The target was a bacterial O-methyltransferase.

Target sequence: MPIVPQQGAFLYMQALAKGAKNIVEFGTSYGISTLYLAAAAKKNGGRVITTEYLPHKAEAARRHFAAAGLADHIELREGDALETLQDIPGGIDFVLLDGWPNLVYPVFKLLEPRLAPRAAIAVDDVEGYTPAMQDYLDYVRNPANGYVSATLKPHKALEYSVKTADADAV

Starting binder sequence: MSFTKSEAEQLKSVLAKNPALKEALERAFAAKSEEELNAAYDIAEKIAIHSNISPPLFSKFLKIEKEFKSAEEFIDFIYSQ

All structures and outcomes here come from computational prediction, and real binding may differ.

The first trial made N38R in helix 3 of the binder, where Asn38 lay against the target's Tyr30. The variant scored far below the starting design. It could not be placed on the target with confidence, so its contacts were unknown. A long, positive side chain may have been unwelcome in a region that also carried the target's Lys57 and Arg63. The starting sequence remained the working design.

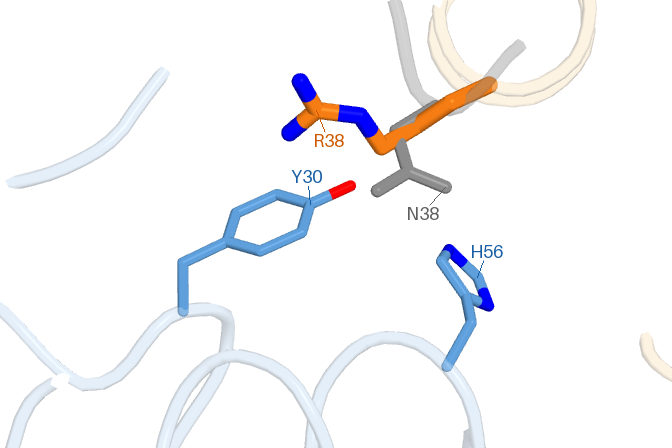
N38R beside the target's Tyr30 and His56, with the old side chain in gray, the new one in orange and target residues in blue. Only one of the repeated predictions is pictured each time, with dashes for its possible hydrogen bonds; a bond that most other predictions lack is treated as absent in the text.

Trial 2, F68K, changed a binder loop residue that had no consistent contact with the target. Predicted binding was greatly improved, and this became the working design. Lys68 made no consistent contact either, but the interface shifted elsewhere: the binder's Tyr41 now met the target's His56 and its Ser59 met the target's Tyr53, while its Leu62 drew back from His56. The effect was presumably indirect, perhaps through how the binder's helices settled, and the contacts alone did not explain its size.

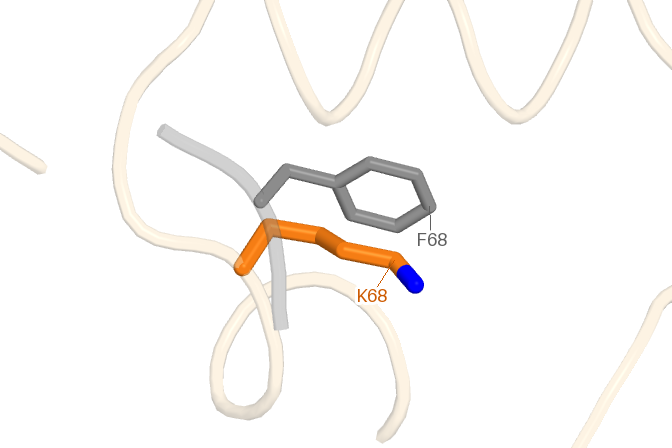
F68K, with no target residue near enough to be drawn.

Next came N38F/S59N. The binder's Asn38 rested on the target's Tyr30, and Ser59, in helix 4, on the target's Tyr53. The pair ranked better than the working design, and both mutations were carried forward. Phe38 reached the target's His56 as well as Tyr30, and Asn59 added the target's Leu54, although the salt bridge from the binder's Asp42 to the target's Lys57 was lost. A ring touching two aromatic neighbors was a plausible source of the gain, but this trial could not divide the credit.

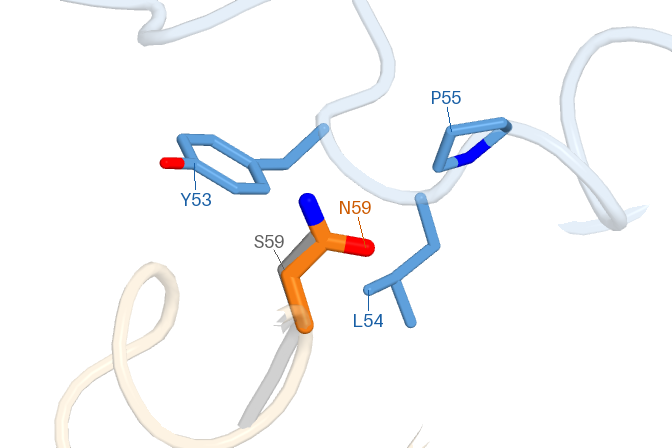
S59N near the target's Tyr53, Leu54 and Pro55.

Trial 4 was E45S/I53V. Glu45, in binder helix 3, formed a salt bridge with the target's Lys57 and both hydrogen-bonded to and packed against its Trp100. The binder's loop residue Ile53 only grazed Trp100. This was a much poorer predicted binder, with no reliable placement, and it was dropped. Serine is short and uncharged, so losing the interactions of Glu45 seemed the likelier cause, though the valine could have contributed.

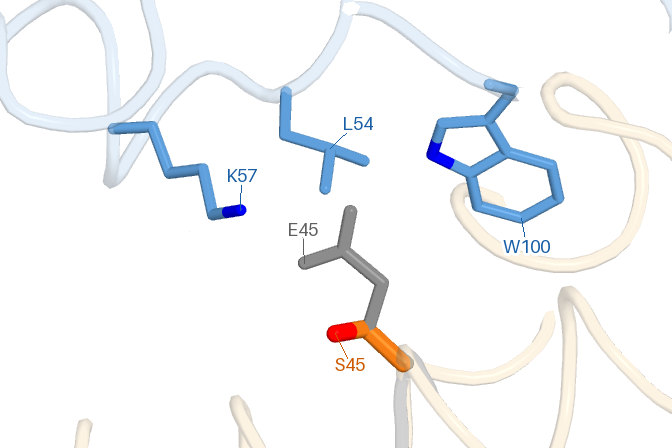
E45S, overlaid on the earlier design's pose, with the target's Leu54, Lys57 and Trp100.

In trial 5, D42E/L62Y, the mutations replaced binder Asp42 in helix 3, which lay against and hydrogen-bonded to the target's Tyr30, and Leu62 in helix 4, which brushed the target's His56. The variant ranked far worse and was not kept. Yet Glu42 retained the Tyr30 interactions and bridged to the target's Lys57, Tyr62 packed against His56, and the binder's Phe38 reached the target's Ala60. These added contacts did not account for the decline. Either larger side chain might have strained the fit.

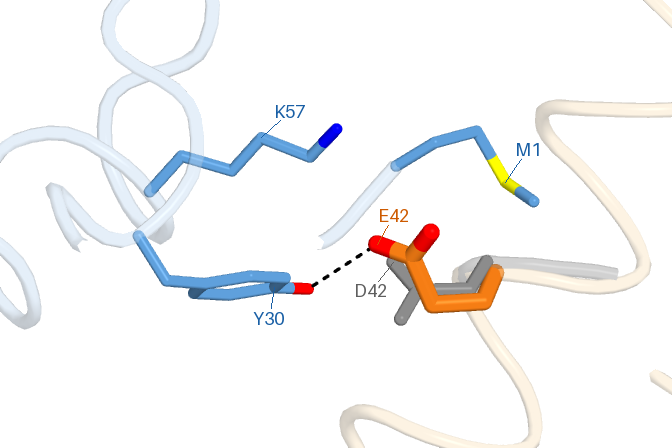
D42E among the target's Met1, Tyr30 and Lys57.

F38Y, in trial 6, added a hydroxyl to the binder ring that touched the target's Tyr30 and His56. Predicted binding was essentially unchanged, and the working design kept Phe38. Tyr38 contacted the same two residues, suggesting that the ring did the work and the hydroxyl was merely tolerated.

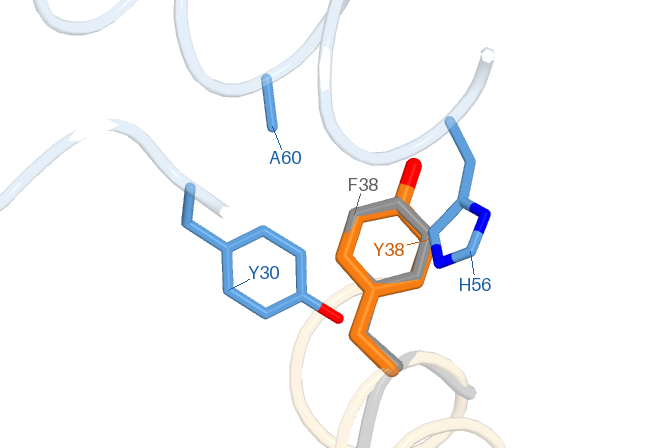
F38Y with the target's Tyr30, His56 and Ala60.

Trial 7 made E45K, reversing the charge of the binder residue that paired with the target's Lys57 and hydrogen-bonded to its Trp100. The variant scored far below the working design and was discarded. No dependable bound arrangement emerged. Lysine would be expected to repel Lys57 and could not accept a hydrogen bond from the tryptophan ring. As a single mutation, it showed that position 45 was sensitive in its own right.

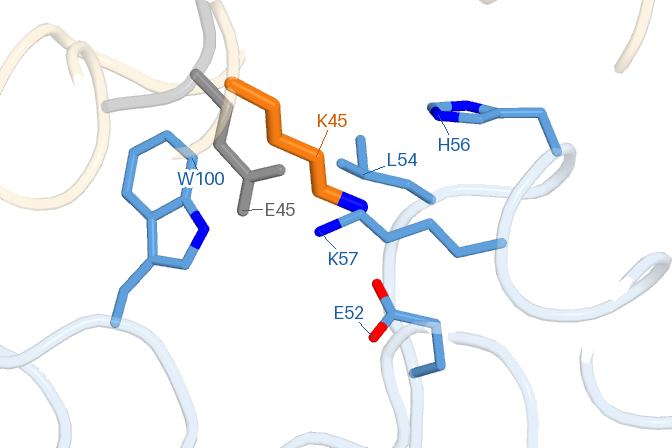
E45K, overlaid on the earlier design's pose, with the target's Glu52, Leu54, His56, Lys57 and Trp100.

Trial 8 tested L62N, at the helix 4 position where the binder's leucine made only glancing contact with the target's His56. The modelled interface deteriorated, so Leu62 stayed. Asn62 lightly touched the target's Leu54 and His56, and the binder's Asn59 lost its contact with Leu54. Leucine may have supported the neighboring packing in a way that a small polar residue, less at home in a helix, could not.

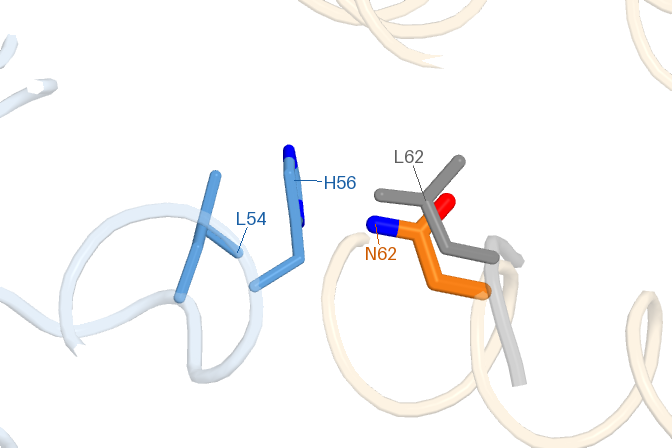
L62N next to the target's Leu54 and His56.

In trial 9, N59S restored the starting residue where the binder's Asn59 lay against the target's Tyr53 and Leu54. It ranked about level with the working design, which was left as it was. Ser59 kept Tyr53 and gave up Leu54, so that extra contact appeared to be worth little. This also pointed to Phe38 as the main source of the gain in trial 3.

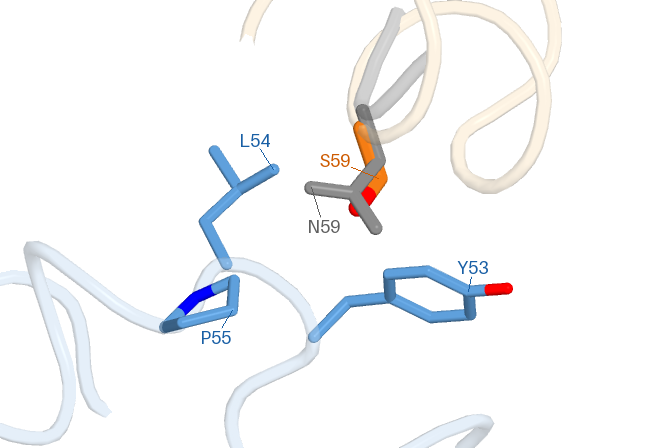
N59S near the target's Tyr53, Leu54 and Pro55.

Trial 10, H50K, replaced a histidine in binder helix 3 that leaned on the target's Tyr129. The variant scored about the same and was not adopted. Lys50 had no lasting contact with the target. The histidine's contact therefore seemed dispensable, possibly because the binder's Ile49 also covered Tyr129.

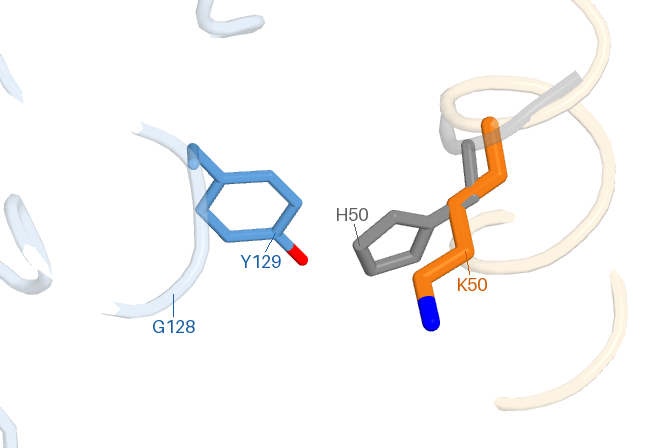
H50K beside the target's Gly128 and Tyr129.

Y41L/E45Q followed as trial 11, both in binder helix 3. Tyr41 packed against the target's His56, while Glu45 engaged the target's Lys57 and Trp100. Predicted binding was reduced, and neither mutation was retained. Leu41 still touched His56. Gln45 still lay against Trp100 but lost the hydrogen bond to it, and its link to Lys57 became a neutral hydrogen bond; the binder's Asp42 regained a salt bridge to that lysine. Glutamine preserves the shape of glutamate, which may be why the decline was milder than with serine or lysine. The cost could have come from the missing charge, the missing ring at position 41, or both.

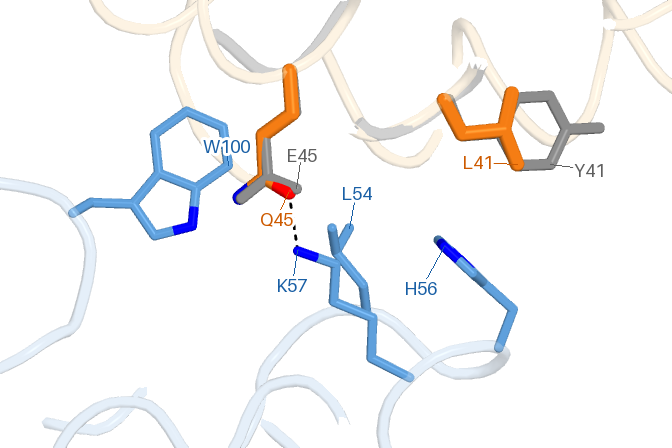
Y41L/E45Q with the target's Leu54, His56, Lys57 and Trp100.

Trial 12 introduced P55V in binder helix 4, where Pro55 sat against the target's Tyr53 and Trp100. The result was a better predicted binder and became the working design. Val55 touched the same two rings, so no new partner explained the gain. Its branched, nonpolar side chain may have fitted them more snugly, or removing proline may have relaxed the local backbone.

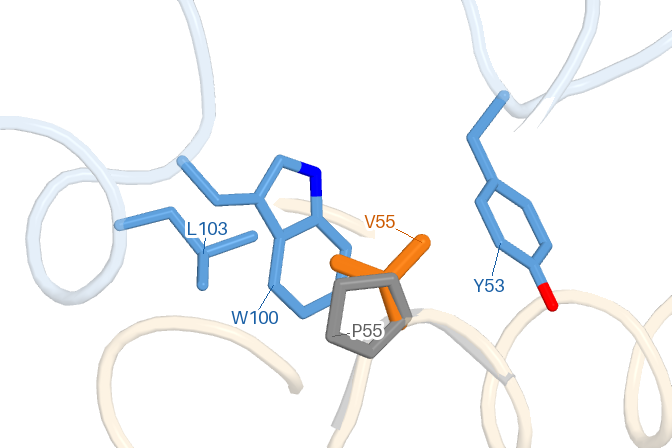
P55V with the target's Tyr53, Trp100 and Leu103.

Trial 13 revisited N59S, now with Val55 in the binder, again replacing the asparagine that contacted the target's Tyr53 and Leu54. Predicted binding was about unchanged, and Asn59 remained. As before, serine touched only Tyr53, which suggested that either small polar residue served in both backgrounds.

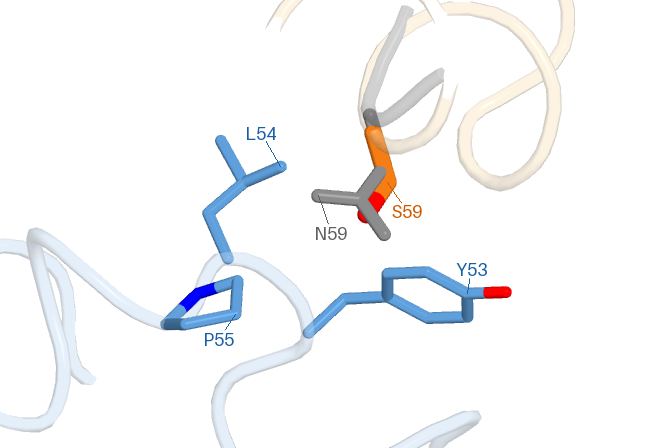
N59S shown with the target's Tyr53, Leu54 and Pro55.

With I53F, trial 14 enlarged the binder loop residue that just reached the target's Trp100. The variant ranked neither clearly better nor worse, and the working design kept Ile53. Phe53 did pack more fully against Trp100. Several binder residues already surrounded that ring, so one more may have had little to add.

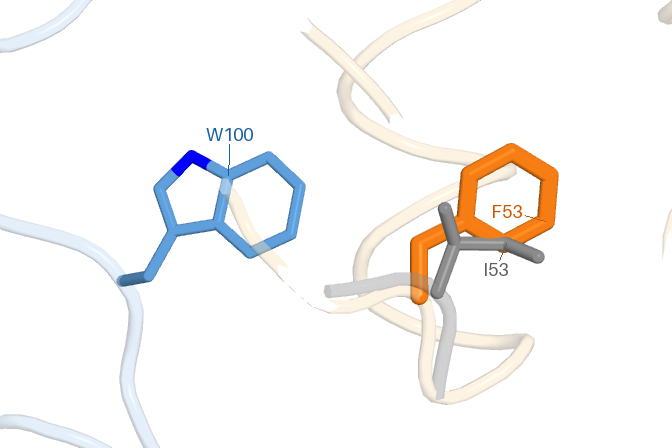
I53F beside the target's Trp100.

Trial 15, F38I, exchanged the binder's ring against the target's Tyr30 and His56 for a branched aliphatic side chain. The modelled interface deteriorated sharply, and the mutation was rejected. Ile38 held on to Tyr30 but no longer reached His56. Since phenylalanine and tyrosine had performed alike, the site seemed to favor a flat ring able to span both residues, with hydrophobicity alone being insufficient.

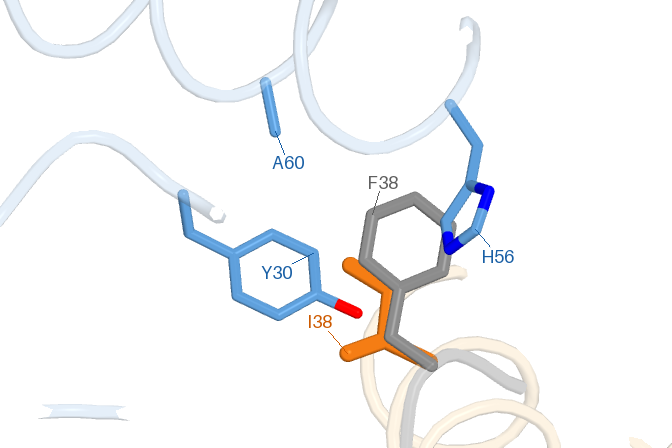
F38I with the target's Tyr30, His56 and Ala60.

Trial 16 made E34D/F38D in binder helix 3. Glu34 formed a salt bridge with the target's Arg63, and Phe38 contacted the target's Tyr30 and His56. The variant scored far below the working design and was set aside. Asp34, one carbon shorter, hardly reached Arg63, and Asp38 touched only Tyr30. Given the isoleucine result, losing the ring might have been enough, so the value of the salt bridge remained uncertain.

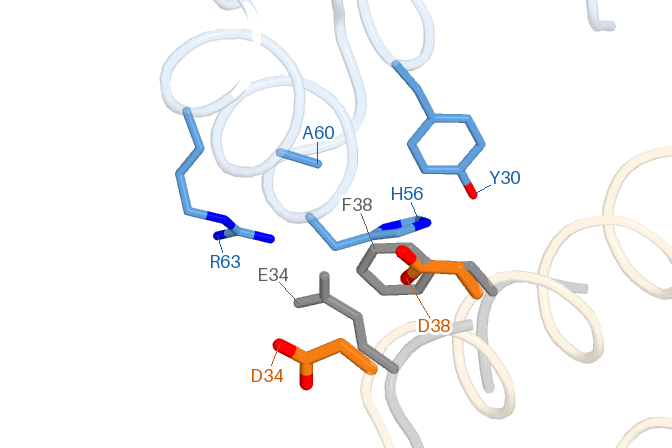
E34D/F38D with the target's Tyr30, His56, Ala60 and Arg63.

Trial 17 was K46L/H50E, also in helix 3. The binder's Lys46 sat close to a like charge, the target's Lys156, and His50 rested on the target's Tyr129. Predicted binding was greatly reduced, and the pair was not kept. The variant had no trustworthy position on the target, leaving no contacts to explain the result. Any relief of the repulsion was apparently outweighed. Lysine had been tolerated at position 50, so the trouble could have been an acid there, leucine at 46, or the combination.

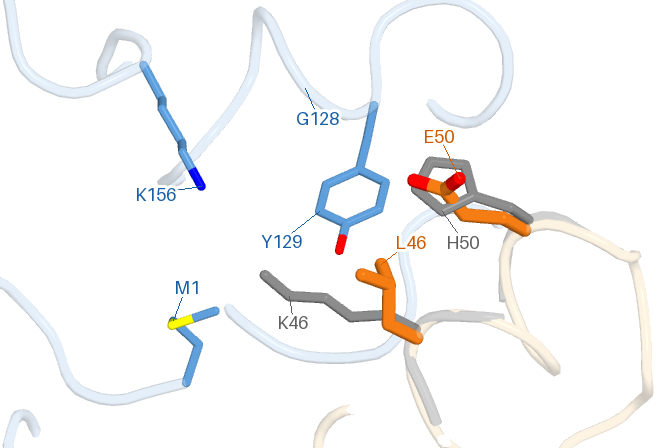
K46L/H50E, overlaid on the earlier design's pose, with the target's Met1, Gly128, Tyr129 and Lys156.

The best design overall came from trial 12 and carried N38F/P55V/S59N/F68K. It ranked far better than the starting design, and its interface was predicted with confidence.

Final binder sequence: MSFTKSEAEQLKSVLAKNPALKEALERAFAAKSEEELFAAYDIAEKIAIHSNISVPLFNKFLKIEKEKKSAEEFIDFIYSQ

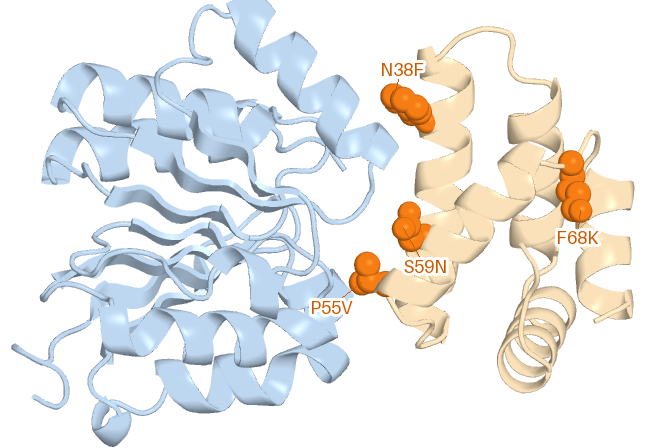
The final complex, with the target in pale blue, the binder in pale orange and side chains that differ from the start as orange spheres.

Overall, the predictions favored a binder that laid helices 3 and 4 across the target's aromatic residues. The clearest preferences were for phenylalanine or tyrosine at binder position 38, spanning the target's Tyr30 and His56, and glutamate at 45, serving its Lys57 and Trp100. Valine was preferred to proline at 55, against the target's Tyr53 and Trp100. Away from the contact surface, lysine at 68 was strongly preferred to phenylalanine.

Binder Ile49, Pro56 and Phe58 supplied further nonpolar packing but were never varied. Glu34, Tyr41 and Asp42 met the target's Arg63, His56 and Tyr30, respectively, and were changed only within pairs that scored lower, so keeping them was the cautious choice. The binder had some freedom at 50 (histidine or lysine), 53 (isoleucine or phenylalanine) and 59 (asparagine or serine). The predictions argued against arginine or isoleucine at 38, lysine at 45, asparagine at 62, and the combinations D42E/L62Y and K46L/H50E. Extra contacts or the removal of a like charge did not reliably give a better predicted binder.